# An antibody Fv against Immunity protein 8

The target, Immunity protein 8 from Eubacteriales (possibly one domain of it): MEIKAINIKQKDYIDEEDFFLSCEVFIGPQKENYVYEVYDFNVISIKRLYEGFPDNGIMLNKGWMITKYYDESEMKQKINAIIKNCISDTDKNTYLNISSYFRMQES

The starting Fv: VH: QVQLKESGPGLVAPSQSLSITCTVSGFSLTSNNVHWVRQPPGKGLEWLGMMWSRGTTDYNSALKSRLSISKDNSKSQVFLKMNSLQTDDTAMYYCASSSVSGSSEMDYWGQGTSVTVSS VL: DIVMTQSPSSLAMSVGQKVTMNCKSSQSPGDEDWLNIDVAWYQQKPGQSPKLLIYFVPKRYSGVPDRFIGSGSGTDFTLTISSVEAEDLADYFCQQHHEGIFTFGGGTKVEIK

In silico complex, binder last:
């Protein structure tokens, strides 16, 4: 299982410490470029998260990556680590395990 | 129905500024991205830049110093401004949107507006 | 920015023939996984605005005939028309994007003789 592509769908960027992204990631078997599932995830800088945090709330979010700085290499490394930890005996079960971290798209 | 329509000046003198308005309907500018693309006569497509739904802009790096994209969400309008026009800026100018999934899809295009840069 | 190099610049084919056109990305080898499948292809018929054909290789956009086939791996991408029809007279453009920057290929003009 490997990343096939990462696509930014929404971008709200001020600087490397102050941003929000809405993204999708395409994940599928090695050497099978056209076999994949697509997952939604968000990336938010901790400064942006702190400033926008609900006044009287607990935030419970699935599929959010929280980071200090904008760094696409670190985002990719984190996703690869998640995929590695989700590997199972079948591709179907691997996809299901990944859906614990990211929101699987309906096609 | 999703529609985009460009409105521009038609003829512009060299060294002047170009202003084009893209009016959209059938979707919200607060949830959809809009691109600007141009095509010189008999030539290929050139991406100029985009307005992200949340207000960030990105530009073609070769043209960035001359370009400005803005929008008015309440009027459903996206604006392109280009400074210091030259004759090789003569082209058809399009706006296009990625209406469903990801910014690599320009699935709705305006009909285009022709701009001629001539003295 | 990524440069998309498209070939050939033009070709002429008879109805029923297979048409093949290519697009190559200048993306560095280290970034291939990031852009591996997010190439799009557009058709522009004479006097018309472009239309989306392929949006994530190999996925066809809604209503696009099965004869249009997108493929590729790494930095090399291909659009194939398996059996060309008279209505396929158009210019064809590939497009890739990276970090919010979009790049079109130079185009391939397909003529029907």
């Amino acid at each position: 299982m490997e990343i096939k592509a990462i696509n930014i769908k929404q971008k709200d960027y001020i600087d490397e410490e102050d941003f929000f992204l809405s993204c999708e990631v395409f994940i599928g078997p090695q050497k099978e470029n056209y076999v994949y599932e697509v997952y939604d995830f968000n990336v938010i800088s901790i400064k942006r998260l702190y400033e926008g945090f609900p006044d009287n709330g607990i935030m419970l979010n699935k599929g959010w990556m929280i980071t200090k700085y904008y760094d696409e290499s670190e985002m990719k490394q984190k996703i690869n680590a998640i995929i590695k930890n989700c590997i199972s005996d079948t591709d179907k079960n691997t996809y299901l395990n990944i859906s614990s971290y990211f929101r699987m798209q309906e096609s | 129905q999703v529609q985009l329509k460009e409105s521009g000046p038609g003829l512009v003198a060299p060294s002047q500024s170009l202003s084009i308005t893209c009016t959209v309907s059938g979707f919200s500018l607060t949830s959809n991205n809009v691109h600007w693309v141009r095509q010189p006569p008999g030539k290929g497509l050139e991406w100029l830049g985009m307005m992200w739904s949340r207000g960030t802009t990105d530009y073609n790096s070769a043209l960035k110093s001359r370009l400005s994209i803005s929008k008015d969400n309440s009027k459903s309008q996206v604006f392109l401004k280009m400074n210091s026009l030259q004759t090789d800026d003569t082209a058809m100018y399009y706006c296009a949107s990625s209406s469903v999934s990801g910014s690599s899809e320009m699935d709705y295009w305006g009909q285009g507006t022709s701009v001629t840069v001539s003295s | 920015d990524i440069v998309m190099t498209q070939s050939p610049s033009s070709l002429a084919m008879s109805v029923g023939q297979k048409v093949t056109m290519n697009c190559k990305s200048s993306q560095s080898p280290g970034d291939e996984d990031w852009l591996n499948i997010d190439v799009a292809w557009y058709q522009q018929k004479p006097g018309q605005s472009p239309k989306l054909l392929i949006y994530f290789v190999p996925k066809r956009y809604s209503g696009v005939p099965d004869r249009f086939i997108g493929s590729g791996s790494g930095t090399d991408f291909t659009l194939t028309i398996s059996s060309v029809e008279a209505e396929d007279l158009a210019d064809y453009f590939c497009q890739q994007h990276h970090e919010g920057i979009f790049t079109f290929g130079g185009g391939t003009k397909v003529e029907i003789k």

The site centred on the target's strand residues Ile3 to Tyr13, flanked by Phe26, the loop residues Tyr34 and Tyr36, and a helix bearing Glu72 and Lys76. VH CDR-H2 covered the Lys11 end, while VL CDR-L1 lay along the Lys4 end. Binder residues are marked VH or VL and numbered sequentially along each chain; unmarked residues are the target's. All structures and outcomes here came from computation, and none from experiment.

## CDR-L1 along the strand

The first design combined VL D33N and VL N36G, and was predicted to diminish binding sharply relative to the start. VL Asp33 had sat near the like-charged Glu2, while VL Asn36 had packed against Lys4 and shared a backbone hydrogen bond with it. No reliable pose emerged. Glycine may have loosened the loop, but neither swap was tested alone.

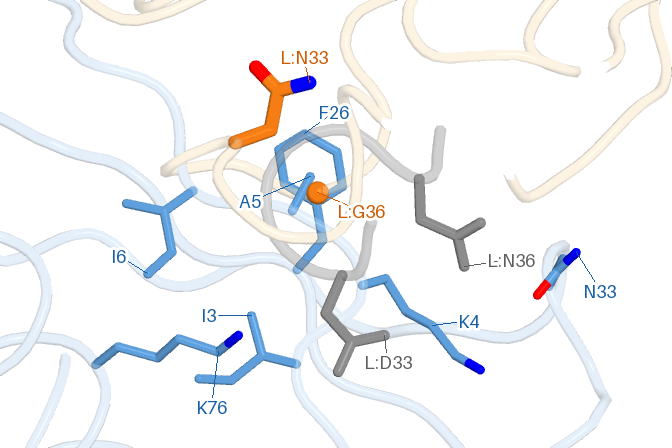
VL D33N and N36G laid onto the earlier pose near Lys4 and Ile6, with old side chains gray, new ones orange and target residues blue. Dashes in these pictures mark polar contacts in a single prediction; the text counts only contacts that most of the models share.

With VL L35V, the modelled interface improved. The leucine had only grazed Lys4, and the valine only grazed Ala5, so contacts did not explain the gain. A shorter, branched side chain may have suited the loop's shape. This design became the current lead.

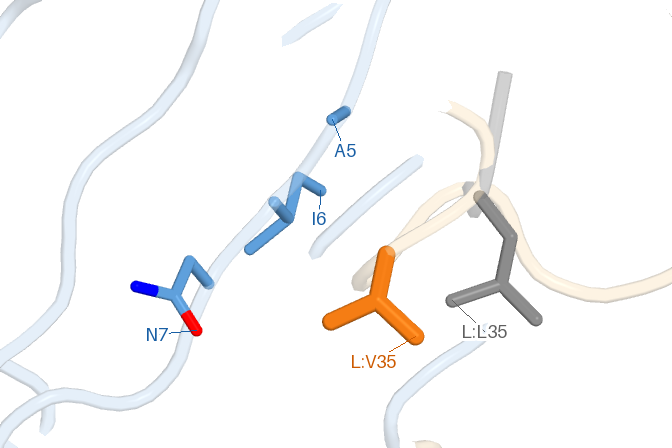
VL L35V beside Ala5, Ile6 and Asn7.

## Around Asn7 and Gln10

VH S53E, in CDR-H2, was predicted to be very harmful. The serine had just brushed Gln10, and the variant could not be placed with confidence. A long, charged side chain may have been hard to accommodate there. The swap was dropped.

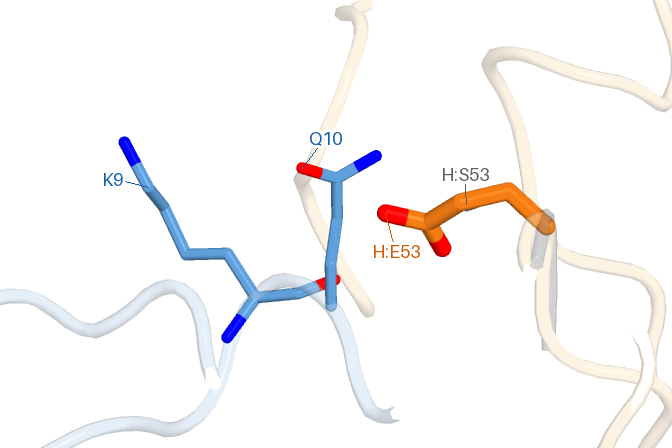
VH S53E laid onto the earlier pose near Lys9 and Gln10.

Pairing VH S104D in CDR-H3 with VL D38E in CDR-L1 gave a design expected to be a much weaker binder. VH Ser104 had hydrogen-bonded to Asn7, which VL Asp38 had lightly touched. No dependable pose remained. Two carboxylates around one neutral amide may have repelled each other, although either swap could have been responsible. Neither was kept.

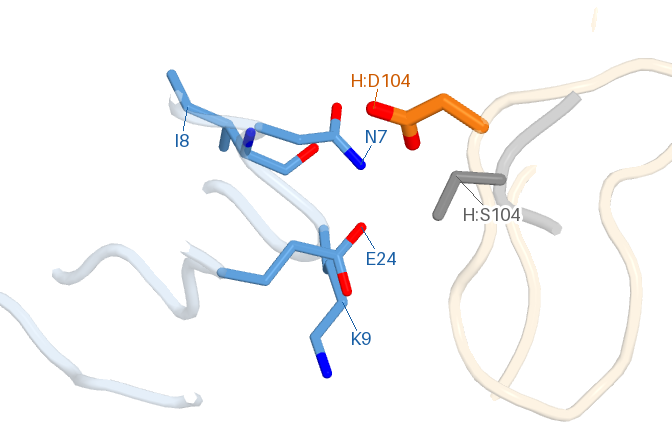
VH S104D laid onto the earlier pose near Asn7, Lys9 and Glu24.

Together, VH S53T, VL D38L and VL E99S were predicted to boost binding. VL Leu38 packed against Ala5, Asn7 and Phe26, where the aspartate had made little contact. In CDR-L3, VL Glu99 had pressed against the like-charged Glu72, whereas the serine hydrogen-bonded to it. VH Thr53 made no consistent target contact, and VL Phe56 lost its packing on Asn7. Better nonpolar packing and less repulsion were plausible causes, but this design could not separate them. All three swaps entered the current lead.

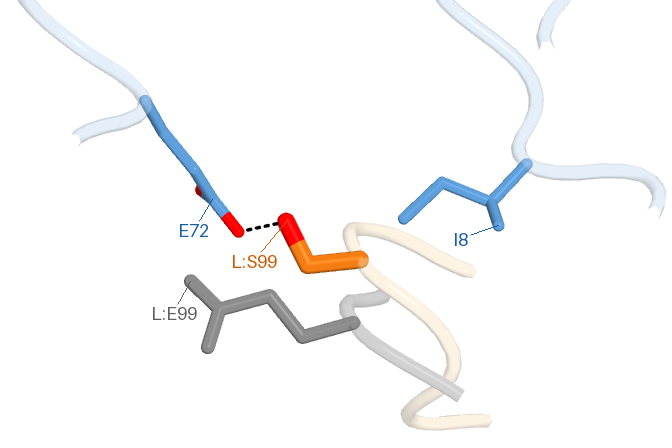
VL E99S with Ile8 and Glu72.

## CDR-H2 at Asp12, and the light-chain loops

The modelled interface improved with VH R54L and VH T56S. VH Arg54 had formed a salt bridge with Asp12; leucine gave that up and packed against Gln10, Asp12 and Phe20. VH Thr56 had packed on Lys11 and hydrogen-bonded to the backbones of Lys11 and Tyr13. Serine kept the Tyr13 bond, and both packed against and hydrogen-bonded to Asp12, so that carboxylate still had a polar partner.

Further away, VL Asp33 gained packing on Ile3 and Lys76, and VL Ile37 on Ala5, while VL Leu38 lost Phe26. The pair may have helped the whole Fv settle, and both swaps were carried into the current lead.

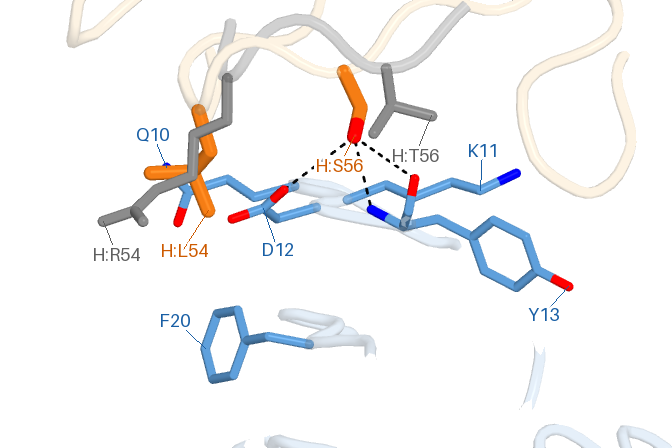
VH R54L and T56S among Gln10, Asp12, Tyr13 and Phe20.

A design with VH S56F, VL D33M and VL I37R was predicted to diminish binding greatly, and it yielded no trustworthy pose. Phenylalanine removed the hydroxyl that had served Asp12. Methionine replaced an aspartate that had packed on Ile3 and Lys76 and bonded backbone to backbone with Ile6. Arginine put a charge where isoleucine had nestled against Lys4, Ala5, Phe26 and Tyr36. Any of these could have mattered, and all were discarded.

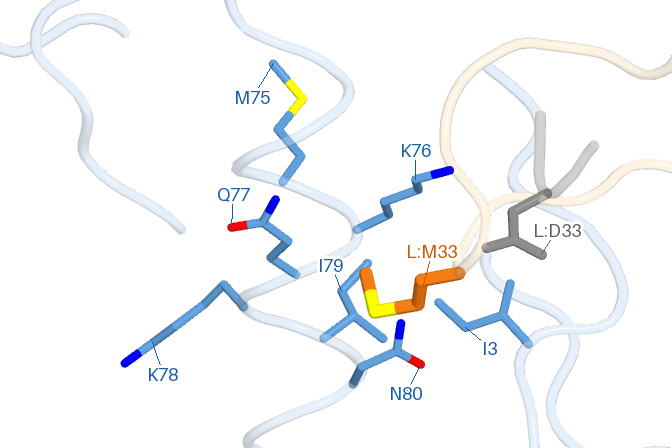
VL D33M laid onto the earlier pose near Ile3, Met75 and Lys76.

Reverting one position with VH T53S was predicted to be harmful. In the current lead, the threonine had come to hydrogen-bond with Gln10, which serine scarcely reached. VL Leu38 regained Phe26, but the contacts of VH Val100 with Gln10, VH Ser104 with Asn7 and VL Asp33 with Ile3 disappeared. This single swap showed that threonine contributed in its own right, perhaps because its methyl group oriented the hydroxyl. Threonine stayed.

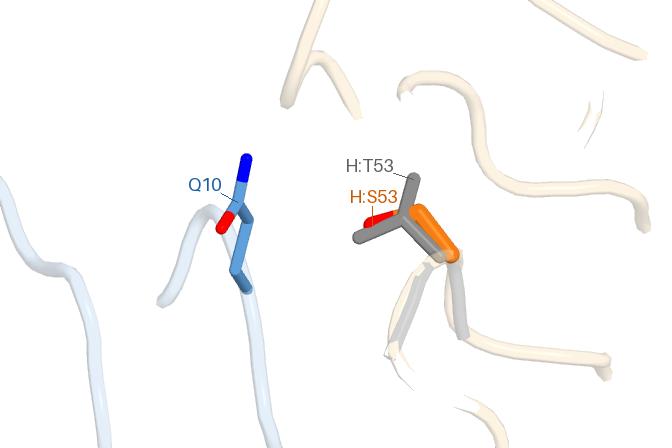
VH T53S next to Gln10.

VL W34F was predicted to be harmless, with no clear gain either. Tryptophan had packed against Ile6, Ile8, Glu72 and Met75 and hydrogen-bonded to the Glu72 backbone. Phenylalanine lay instead against Ile3, Lys4, Ala5 and Lys76, while VL Asp33 lost its packing on Ile3 and Lys76. The loop apparently found another comparable arrangement. The current lead kept tryptophan.

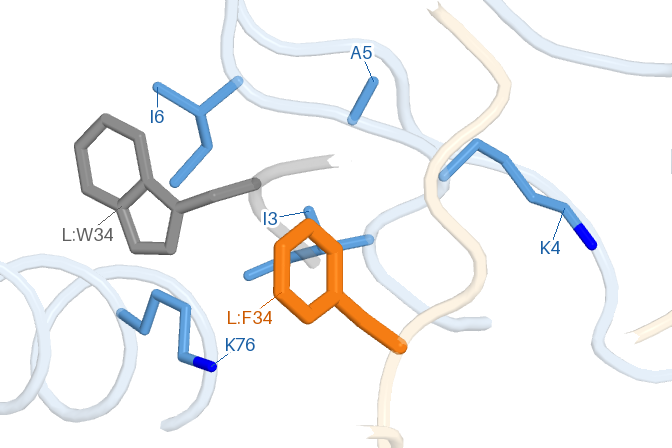
VL W34F near Ile3, Lys4, Ala5 and Lys76, with the old binder laid onto the new pose.

The design carrying VH V100Q in CDR-H3 and VL V57L in CDR-L2 was expected to be a weaker binder. VH Val100 had packed on Gln10, but glutamine found no lasting partner. VL Leu57 kept the packing on Tyr34 and added a backbone hydrogen bond to Tyr36, and VL Leu38 regained Phe26. Losing the Gln10 contact may have outweighed those gains, though the swaps were not separated. Both were set aside.

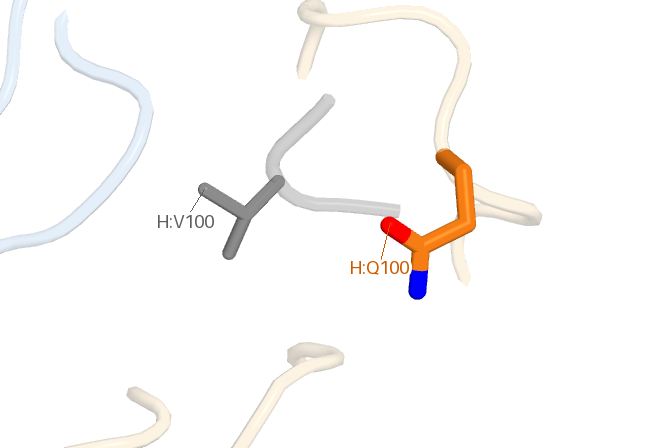
VH V100Q with the old binder laid onto the new pose and no target residue close enough to be drawn.

When VL W34F was combined with VL N36D and VL L38N, the modelled interface deteriorated. Of the tryptophan's partners, phenylalanine retained only Ile6. VL position 36 made only glancing contact before and after, while VL Asn38 merely skimmed Asn7, where leucine had packed on both Ala5 and Asn7. VL His97 also lost its hydrogen bond to Asn7, and VL Asp33 its packing on Ile3. Since VL W34F alone had been tolerated, the other swaps or the combination probably caused the decline. The current lead stood.

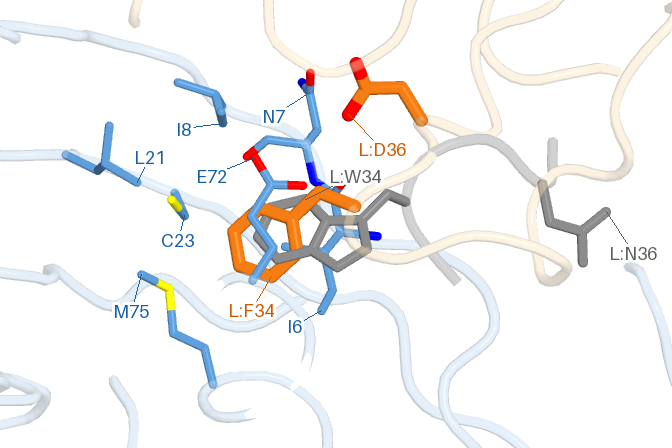
VL W34F and N36D near Ile6, Ile8, Glu72 and Met75.

## Lys11 and the two ends of the strand

VH D58E, in CDR-H2, was predicted to diminish binding. Both acids formed a salt bridge with Lys11, yet with glutamate VL His98 lost its hydrogen bond to Glu72 and VL Asp33 its packing on Ile3. The extra methylene may have nudged the Fv out of position, so that conserving charge was not enough. Aspartate was retained.

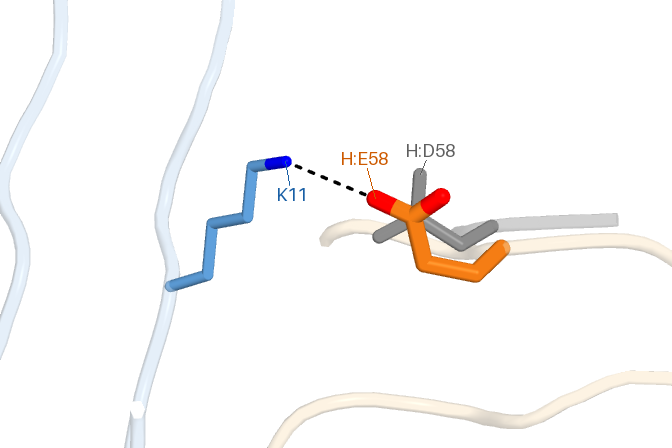
VH D58E with Lys11.

Three CDR-L1 swaps, VL P29L, VL W34F and VL I37P, were jointly predicted to be very harmful. VL Pro29 had made no regular target contact, whereas VL Trp34 had bridged strand and helix and VL Ile37 had reached Phe26 and Tyr36. The variant had no convincing pose. Removing one proline and adding another may have reshaped the loop, and the design was not kept.

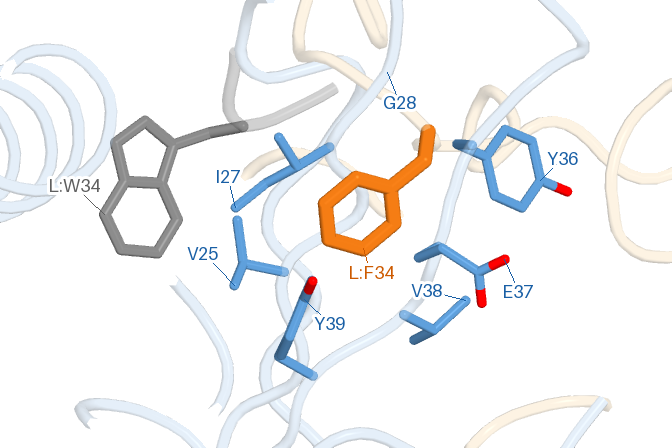
VL W34F in the variant laid onto the earlier pose, near Val25, Ile27 and Tyr36.

With VH T53Y and VH L54T, the modelled interface deteriorated markedly. Tyrosine kept a hydrogen bond to Gln10 and packed against it. VH Thr54 packed on Gln10, Lys11 and Asp12 and bonded to the Lys11 backbone, but lacked the leucine's contact with Phe20. Meanwhile, VH Asn33 lost its bond to the Lys9 backbone and VH Val100 its packing on Gln10. The bulky ring may have displaced these neighbours, or the Phe20 contact may have been important. Neither swap was adopted.

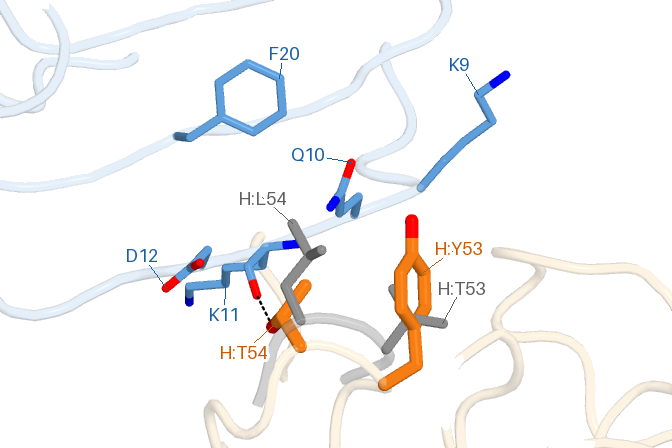
VH T53Y and L54T near Lys9, Gln10, Lys11 and Phe20.

VH N33P, VH W52K and VH D58H made a design expected to be a far weaker binder. In CDR-H1, VH Asn33 had hydrogen-bonded to the Lys9 backbone. VH Trp52 had covered Ile8 through Lys11, and VH Asp58 had paired with Lys11. No credible pose was found, perhaps because three anchors went at once and a positive charge arrived beside two target lysines. The current lead was unchanged.

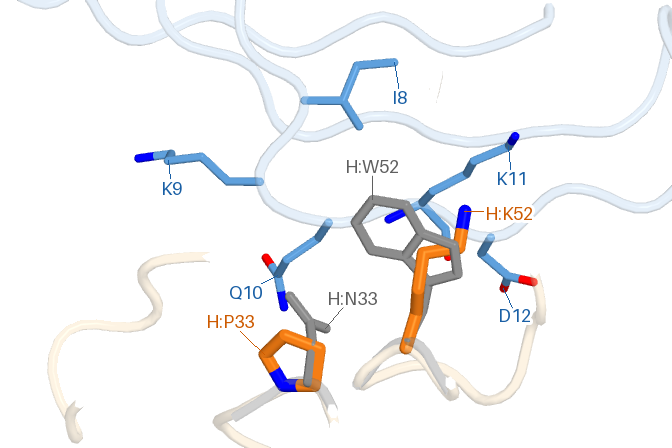
VH W52K and N33P laid onto the earlier pose along Ile8 to Asp12.

VH S56P was predicted to diminish binding severely. Proline still packed on Asp12 but lost the serine's hydrogen bonds to Asp12 and the Tyr13 backbone. VH Val100 gained a backbone bond to Lys9 and VL Lys59 packed on Tyr36, while VL Asp33 lost Ile3. Proline has neither a hydroxyl nor a backbone NH, and it constrains the loop, which likely explained the cost. Serine remained.

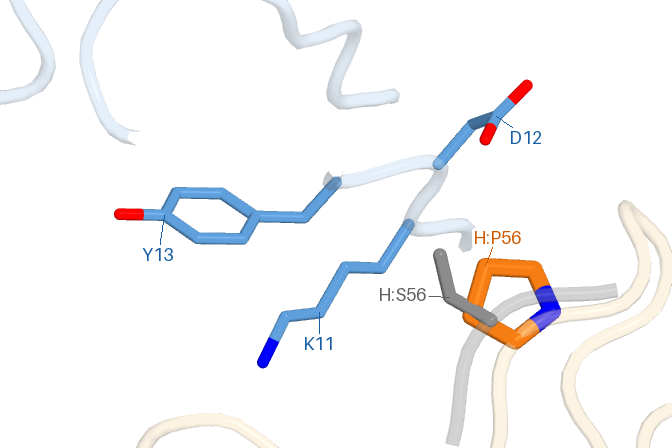
VH S56P beside Lys11, Asp12 and Tyr13.

## The whole interface

The best design carried VH S53T, R54L and T56S with VL L35V, D38L and E99S. It had a confidently modelled interface and was expected to be a much stronger binder than the start.

Its sequence: VH: QVQLKESGPGLVAPSQSLSITCTVSGFSLTSNNVHWVRQPPGKGLEWLGMMWTLGSTDYNSALKSRLSISKDNSKSQVFLKMNSLQTDDTAMYYCASSSVSGSSEMDYWGQGTSVTVSS VL: DIVMTQSPSSLAMSVGQKVTMNCKSSQSPGDEDWVNILVAWYQQKPGQSPKLLIYFVPKRYSGVPDRFIGSGSGTDFTLTISSVEAEDLADYFCQQHHSGIFTFGGGTKVEIK

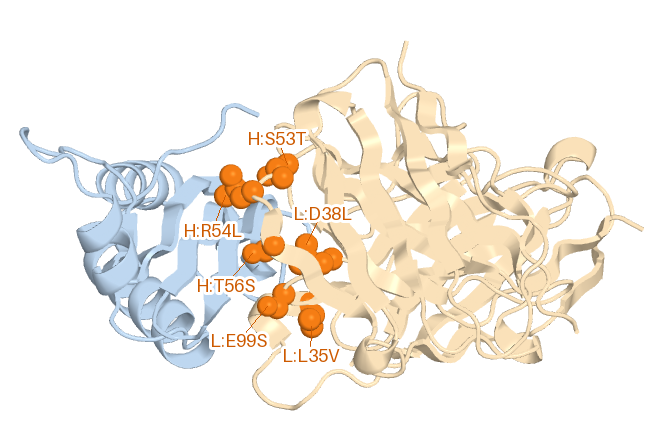
The final complex, with the target pale blue, the binder pale orange and side chains that differ from the start as orange spheres.

At the Lys9 to Tyr13 end, the predictions favored threonine at VH 53, a small hydroxyl at VH 56 and aspartate over glutamate at VH 58. Leucine at VH 54, reaching Phe20, was favored together with VH Ser56. VH Asn33, Trp52, Val100 and Ser104 completed the hold on the strand, though none was tested alone.

On the light chain, they favored valine at VL 35 and accepted either tryptophan or phenylalanine at VL 34. The best design also placed nonpolar side chains at VL 37 and 38, over Ala5, and a neutral hydrogen-bonding serine at VL 99, facing Glu72; support for these came from combined swaps.

The predictions argued against glutamate at VH 53 and proline at VH 56. Less directly, they discouraged a bulky ring at VH 53, crowding acids around Asn7, lysine in place of VH Trp52, and introducing glycine or proline into CDR-L1.